Minibinder variants against a Roadblock/LAMTOR2 domain

A phenylalanine on a β-strand, with a helix and several loops nearby, marked the site on the target, a Roadblock/LAMTOR2 domain-containing protein from Gammaproteobacteria. All structures and binding outcomes here were predicted by computation, and none came from an assay.

Target sequence: MQLDDLKQKILTIANKEYPGVALIEFEDNKIVSLSEYDIEDVIKALTELQDNAFLINAIRIGTDQTVSFGHLEITAKGRSFLK

Starting minibinder, 82 residues: SVERVEVELRPPSEYRVTVKLVRDGDGYNLAIIVRRRGEPKPVPFYYRVSEDILVRRLERIEREIERELPGLRIRLRAVRRQ

Co-folded model of the target and the binder:
């Protein structure tokens, strides 16, 4: 899996807090630490990173398409992809 | 469209709840910030939801918050813009 700029930024944010977690916070229409990105792009990136086990506990999409945000917790796999 | 989300605690409790709703494109960004009396740090819950879910079905969000914060009973209601 190649990391685009958004995915790399997400993992970098999460890695900075390791072994803890980074918070996902909203301000206005944007996720604060990712305000330059559309929220739908962030949702897709979080989902892909989590599905590939680079993150855990970041996002859950219900059957009704409600998106619940958690926090940014990087895995060992995610840390090995950062350079 | 939805103007705001109102909150009610049942029964009144040691929790205080702030709700923020921001429309973003075809959906809404919903923040529910819960603070327990005497606790310095709030517990935030962040969601992206459709208008249909806001108007018709907030009970999944209510139950999720109640599950994370035992002793809290919360009811949420969307107020539509006329």
């Amino acid at each position: 899996m190649q990391l685009d700029d958004l995915k790399q930024k997400i993992l970098t944010i999460a890695n900075k807090e390791y072994p803890g977690v980074a918070l996902i916070e909203f301000e206005d229409n944007k996720i604060v630490s990712l305000s330059e990105y559309d929220i739908e792009d962030v949702i897709k990136a979080l989902t892909e990173l989590q599905d590939n086990a680079f993150l855990i506990n970041a996002i859950r999409i219900g059957t009704d398409q409600t998106v619940s945000f958690g926090h940014l917790e990087i895995t060992a796999k995610g840390r090995s992809f950062l350079k | 469209s939805v103007e705001r989300v109102e909150v009610e605690l049942r029964p009144p409790s040691e929790y205080r709840v702030t709700v923020k709703l921001v429309r973003d494109g075809d959906g809404y960004n919903l923040a529910i910030i819960v603070r327990r009396r005497g606790e310095p740090k709030p517990v935030p819950f962040y969601y992206r939801v459709s208008e249909d879910i806001l108007v018709r079905r907030l009970e999944r969000i209510e139950r999720e918050i109640e599950r994370e914060l035992p002793g809290l009973r919360i009811r949420l209601r969307a107020v539509r813009r006329q």

Each variant carried one substitution and was compared with the parent sequence, meaning the best design up to that point.

Variant 1. Changing binder Arg48 to Asn, in strand 4, was predicted to be damaging. Neither this variant nor the starting design could be placed reliably on the target, so contacts could not explain the loss. Arg48 stayed.

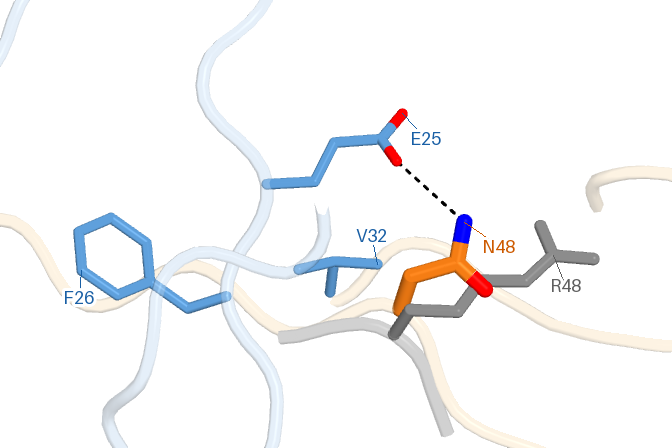
Arg48 to Asn near target Glu25, Phe26 and Val32, with the old binder laid onto the new pose, the old side chain gray, the new one orange and target residues blue. The close-ups each come from a single predicted structure, whose polar contacts are dashed; the text counts only contacts that most of the models share.

Variant 2. Changing Lys41 to Arg, in a binder loop, was predicted to boost binding. The previously uncertain complex took on a defined arrangement, in which Arg41 only grazed target Leu23. Arginine keeps the positive charge and offers more hydrogen-bond donors, but so light a contact did not explain the gain. The substitution was carried forward.

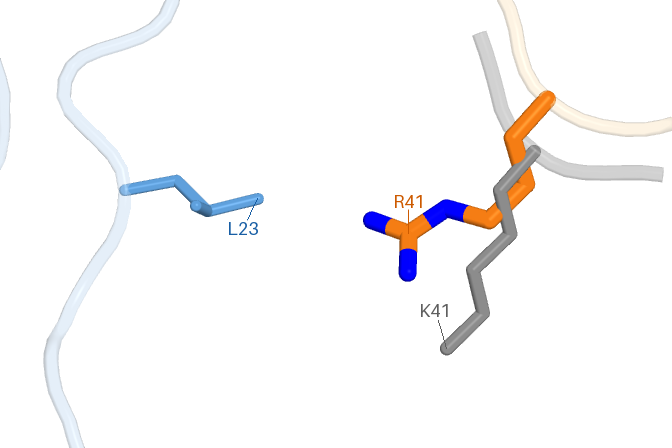
Lys41 to Arg, with target Leu23.

Variant 3. Changing Glu14 to Asp, in another binder loop, was predicted to be tolerated. Neither acidic side chain made lasting contact with the target, which probably explained why the shortening was neutral. The parent sequence kept Glu14.

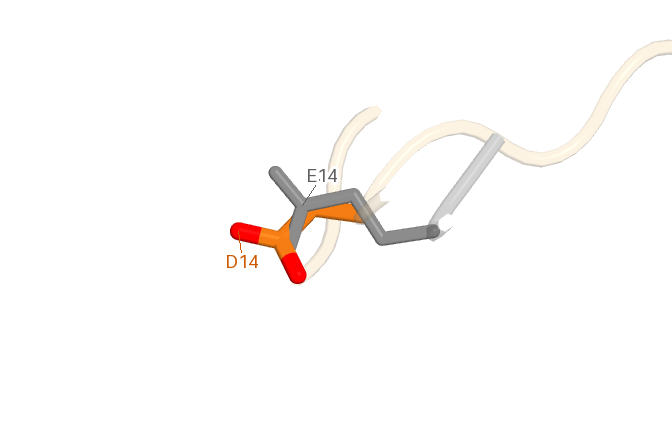
Glu14 to Asp, with no target residue close enough to draw.

Variant 4. With binder Tyr46 to Leu, in strand 4, the modelled interaction got stronger. Tyrosine had rested against target Ile24, Glu25, Phe26 and Phe69. Leucine kept all but the Glu25 contact, along with the main-chain hydrogen bond to Phe69, and may have fitted this largely hydrophobic patch more comfortably. Meanwhile, binder Arg48 lost contact with target Phe69, and binder Arg60 came near the like-charged target Arg60. Leu46 entered the parent sequence.

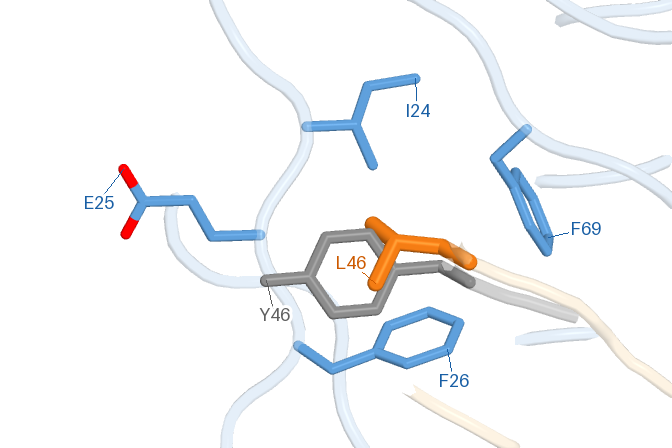
Tyr46 to Leu, with target Ile24, Glu25, Phe26 and Phe69.

Variant 5. Binder Asn29 to Ser, in strand 3, brought a large predicted loss. Asparagine had lain against target Phe26 and hydrogen-bonded to the backbone of the target's own Asn29. Serine still met Phe26 and formed a different hydrogen bond to target Asn29, a modest change that did not account for the size of the loss. Asparagine was retained.

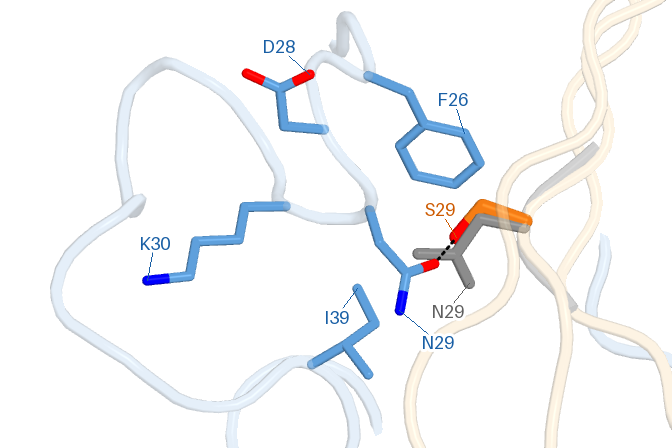
Binder Asn29 to Ser, with target Phe26, Asp28 and Asn29.

Variant 6. Changing binder Leu46 to Phe was predicted to diminish binding sharply. Leucine had nestled among target Ile24, Phe26 and Phe69, whereas the variant had no dependable placement. Together with the tyrosine result, this suggested that the patch suited a branched aliphatic side chain better than a rigid ring. Leu46 stayed.

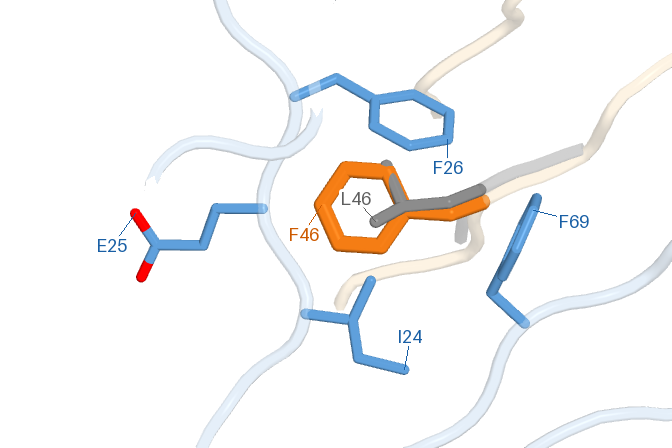
Leu46 to Phe, with target Ile24, Glu25, Phe26 and Phe69.

Variant 7. With binder Tyr47 to Val, in strand 4, the modelled interaction got much weaker. Tyrosine had covered target Ser68, and without it the binder's position became uncertain. Valine generally favors strands, so the lost reach and surface of the ring were the likelier cause. Tyr47 was kept.

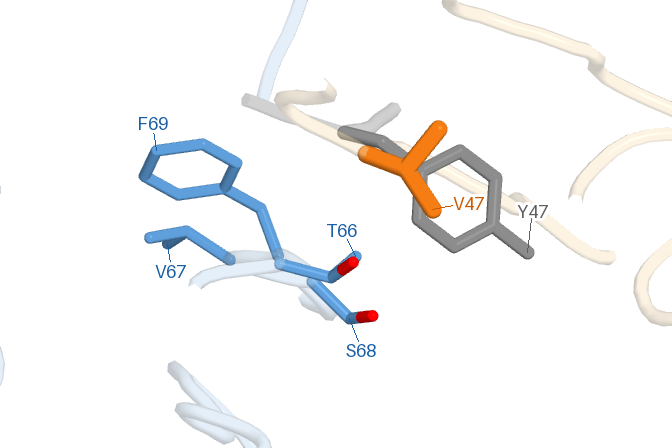
Tyr47 to Val, with target Thr66, Val67, Ser68 and Phe69.

Variant 8. Binder Asn29 to Glu was predicted to be severely damaging. Asparagine's contacts with target Phe26 and Asn29 gave way to an unresolved complex. A negative charge near target Asp28 may have been unfavorable, although no reliable structure could confirm this. The parent sequence was unchanged.

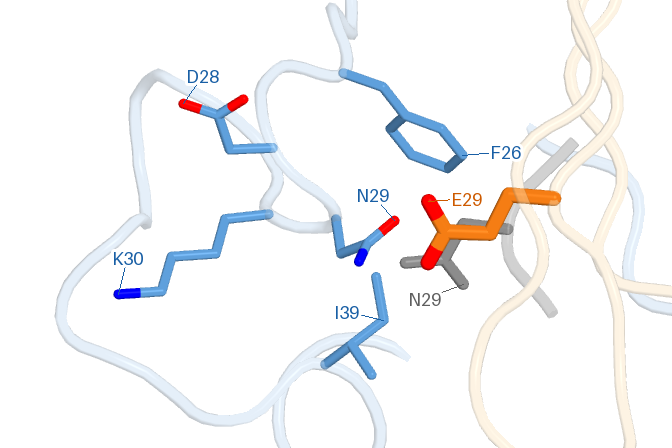
Binder Asn29 to Glu, with target Phe26, Asp28 and Asn29.

Variant 9. Changing binder Arg48 to Thr produced a large predicted loss. In the parent sequence, arginine leaned on target Ile39 and Val67, formed a salt bridge with Glu40 and shared a main-chain hydrogen bond with Val67. The variant found no convincing placement, plausibly because a short, neutral side chain could not reach from the target's strand to its helix. Arg48 remained.

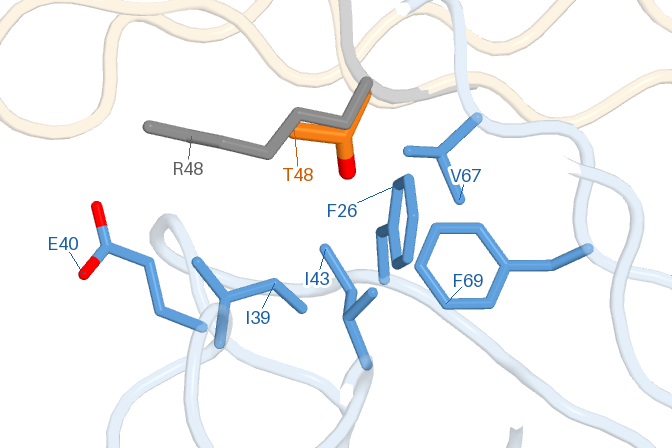
Arg48 to Thr, with target Ile39, Glu40 and Val67.

Variant 10. Binder Arg48 to Val was predicted to diminish binding greatly. The arrangement of the complex was again uncertain. Valine offers hydrophobic surface but cannot pair with target Glu40, which supported the inference that arginine's length, charge or both mattered. The substitution was dropped.

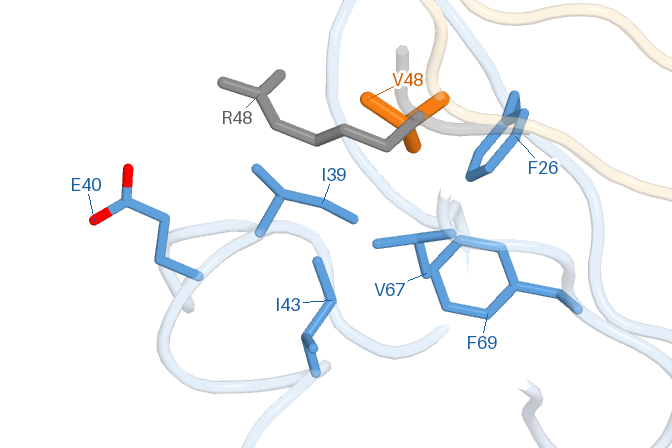
Arg48 to Val, with target Ile39, Glu40 and Val67.

Variant 11. Binder Ser50 to Pro, in strand 4, brought a large predicted gain. Serine had made no persistent contact, whereas proline sat against target Gln65. Binder Arg57, in helix 1, also gained a salt bridge with target Asp64 and contact with Thr66. In exchange, binder Val22 left target Asn29, binder Asn29 lost its hydrogen bond to that residue's backbone, and binder Arg48 stopped packing against target Val67. Proline restricts the backbone and may have helped position the nearby helix. Pro50 was carried forward.

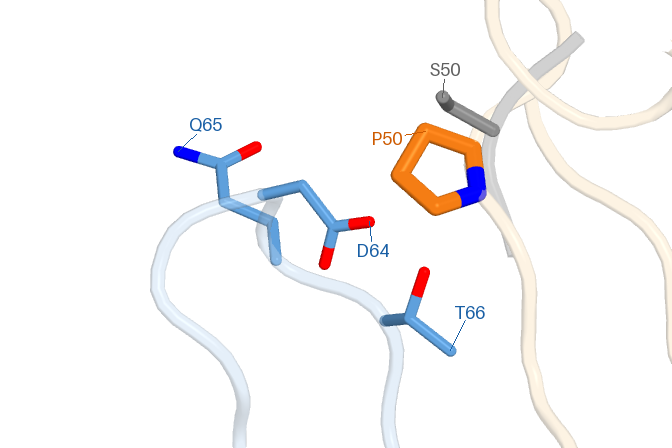
Ser50 to Pro, with target Asp64, Gln65 and Thr66.

Variant 12. Changing binder Glu64 to Gly, in helix 1, left predicted binding about the same. Glutamate's marginal contact with target Arg60 disappeared, and binder Arg60 gained a salt bridge with target Asp64. Any benefit may have been offset by glycine's poor helix propensity. The parent sequence kept Glu64.

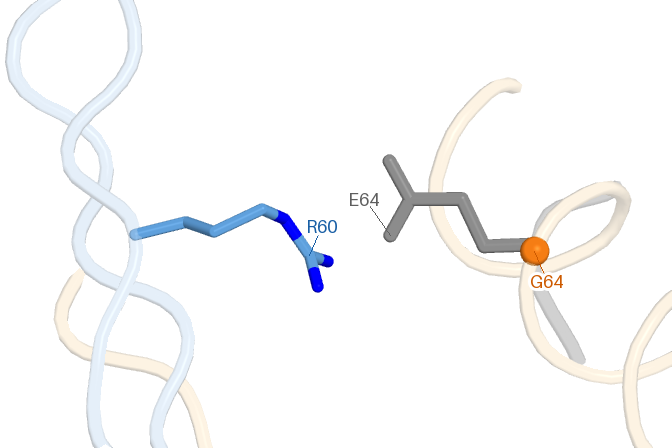
Glu64 to Gly, with target Arg60.

Variant 13. Binder Gly27 to Tyr, in strand 3, was predicted to be advantageous. Glycine had made no stable contact, and tyrosine only brushed target Glu40. Elsewhere, binder Asn29 gained a hydrogen bond to target Asn29, and binder Pro42 and Pro44 settled against target Leu23. The benefit may therefore have come indirectly, from a shift in how the binder sat. Tyr27 joined the parent sequence.

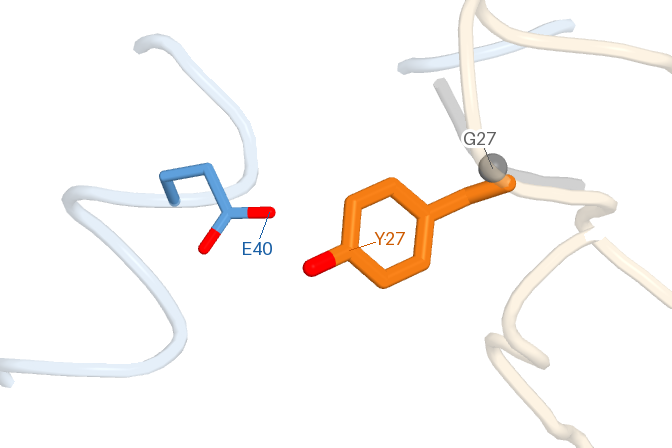
Gly27 to Tyr, with target Glu40.

Variant 14. With binder Arg48 to Pro, the modelled interaction got far weaker. Arginine had engaged target Ile39, Glu40 and the backbone of Val67, while the variant could not be positioned reliably. Proline lacks the long, charged side chain, as did the other replacements here. It also has no backbone NH, which probably hindered strand pairing. Arg48 was retained.

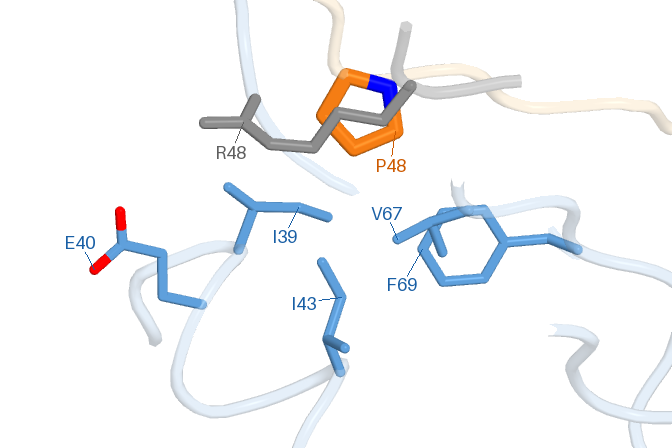
Arg48 to Pro, with target Ile39, Glu40 and Val67.

Variant 15. Changing binder Asn29 to Lys led to a large predicted loss. Lysine kept contact with target Phe26 and reached Ile39, but the hydrogen bonds from binder positions 29 and 23 to target Asn29 were both lost. Binder Arg48 moved from target Ile39 to Ile43 and Val67, perhaps crowded by the lysine. With serine and glutamate also disfavored, the position appeared to need asparagine's particular size and neutral amide, and Asn29 stayed.

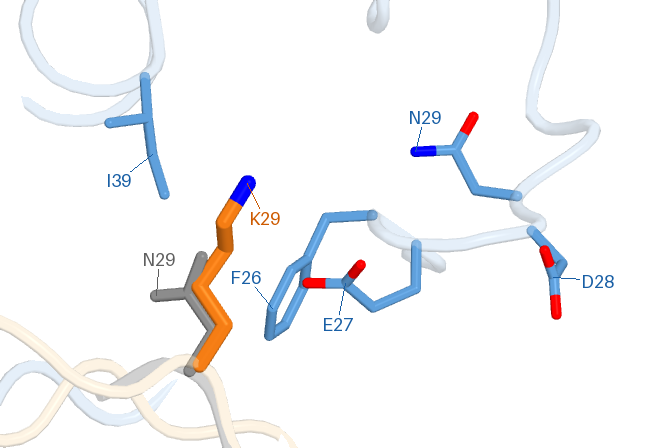
Binder Asn29 to Lys, with target Phe26, Asn29 and Ile39.

Variant 16. Binder Arg41 to Ala was predicted to be tolerated, with essentially no change. Arginine had by then lain against target Leu23 and hydrogen-bonded to the backbone of Val21, and alanine maintained neither contact. These loop contacts seemed dispensable in this background, despite the earlier advantage of arginine over lysine. The parent sequence kept Arg41.

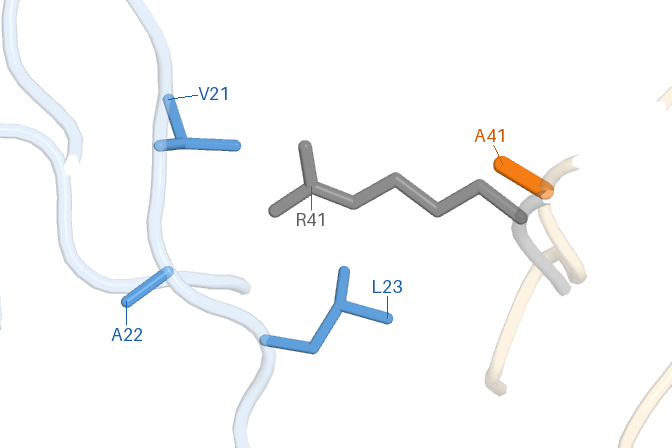
Arg41 to Ala, with target Val21, Ala22 and Leu23.

The best design overall combined Gly27 to Tyr, Lys41 to Arg, Tyr46 to Leu and Ser50 to Pro. It had a confidently modelled interface and a large predicted gain over the start.

Final sequence: SVERVEVELRPPSEYRVTVKLVRDGDYYNLAIIVRRRGEPRPVPFLYRVPEDILVRRLERIEREIERELPGLRIRLRAVRRQ

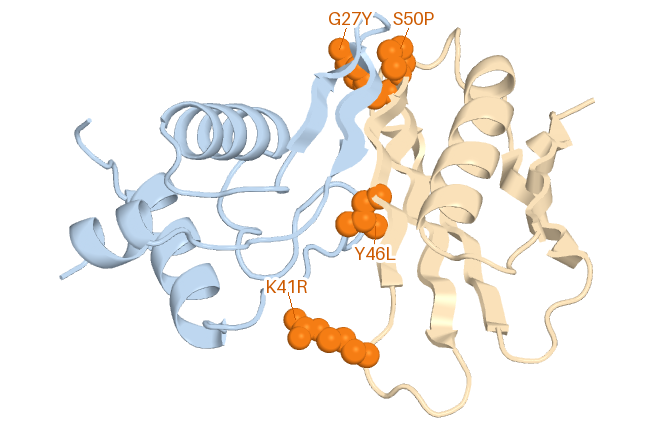
The whole final complex, with the target pale blue, the binder pale orange and side chains that differ from the start as orange spheres.

The predictions favored a binder whose strand 4 paired with the target's backbone at Val67 and Phe69. Along that strand, they preferred aliphatic Leu46 against target Ile24, Phe26 and Phe69, aromatic Tyr47 over target Ser68, long, positive Arg48 at target Ile39 and Glu40, and rigid Pro50 beside target Gln65. On the flanks, they favored the neutral amide of binder Asn29 at target Phe26 and Asn29, and tyrosine over glycine at binder position 27. Binder Lys20 and Arg57 formed salt bridges with target Asp28 and Asp64, respectively, though neither was varied. Binder positions 14, 41 and 64 showed some latitude. The predictions argued against an aromatic ring at binder position 46, valine at 47, short neutral residues or proline at 48, and a shorter or charged side chain at 29.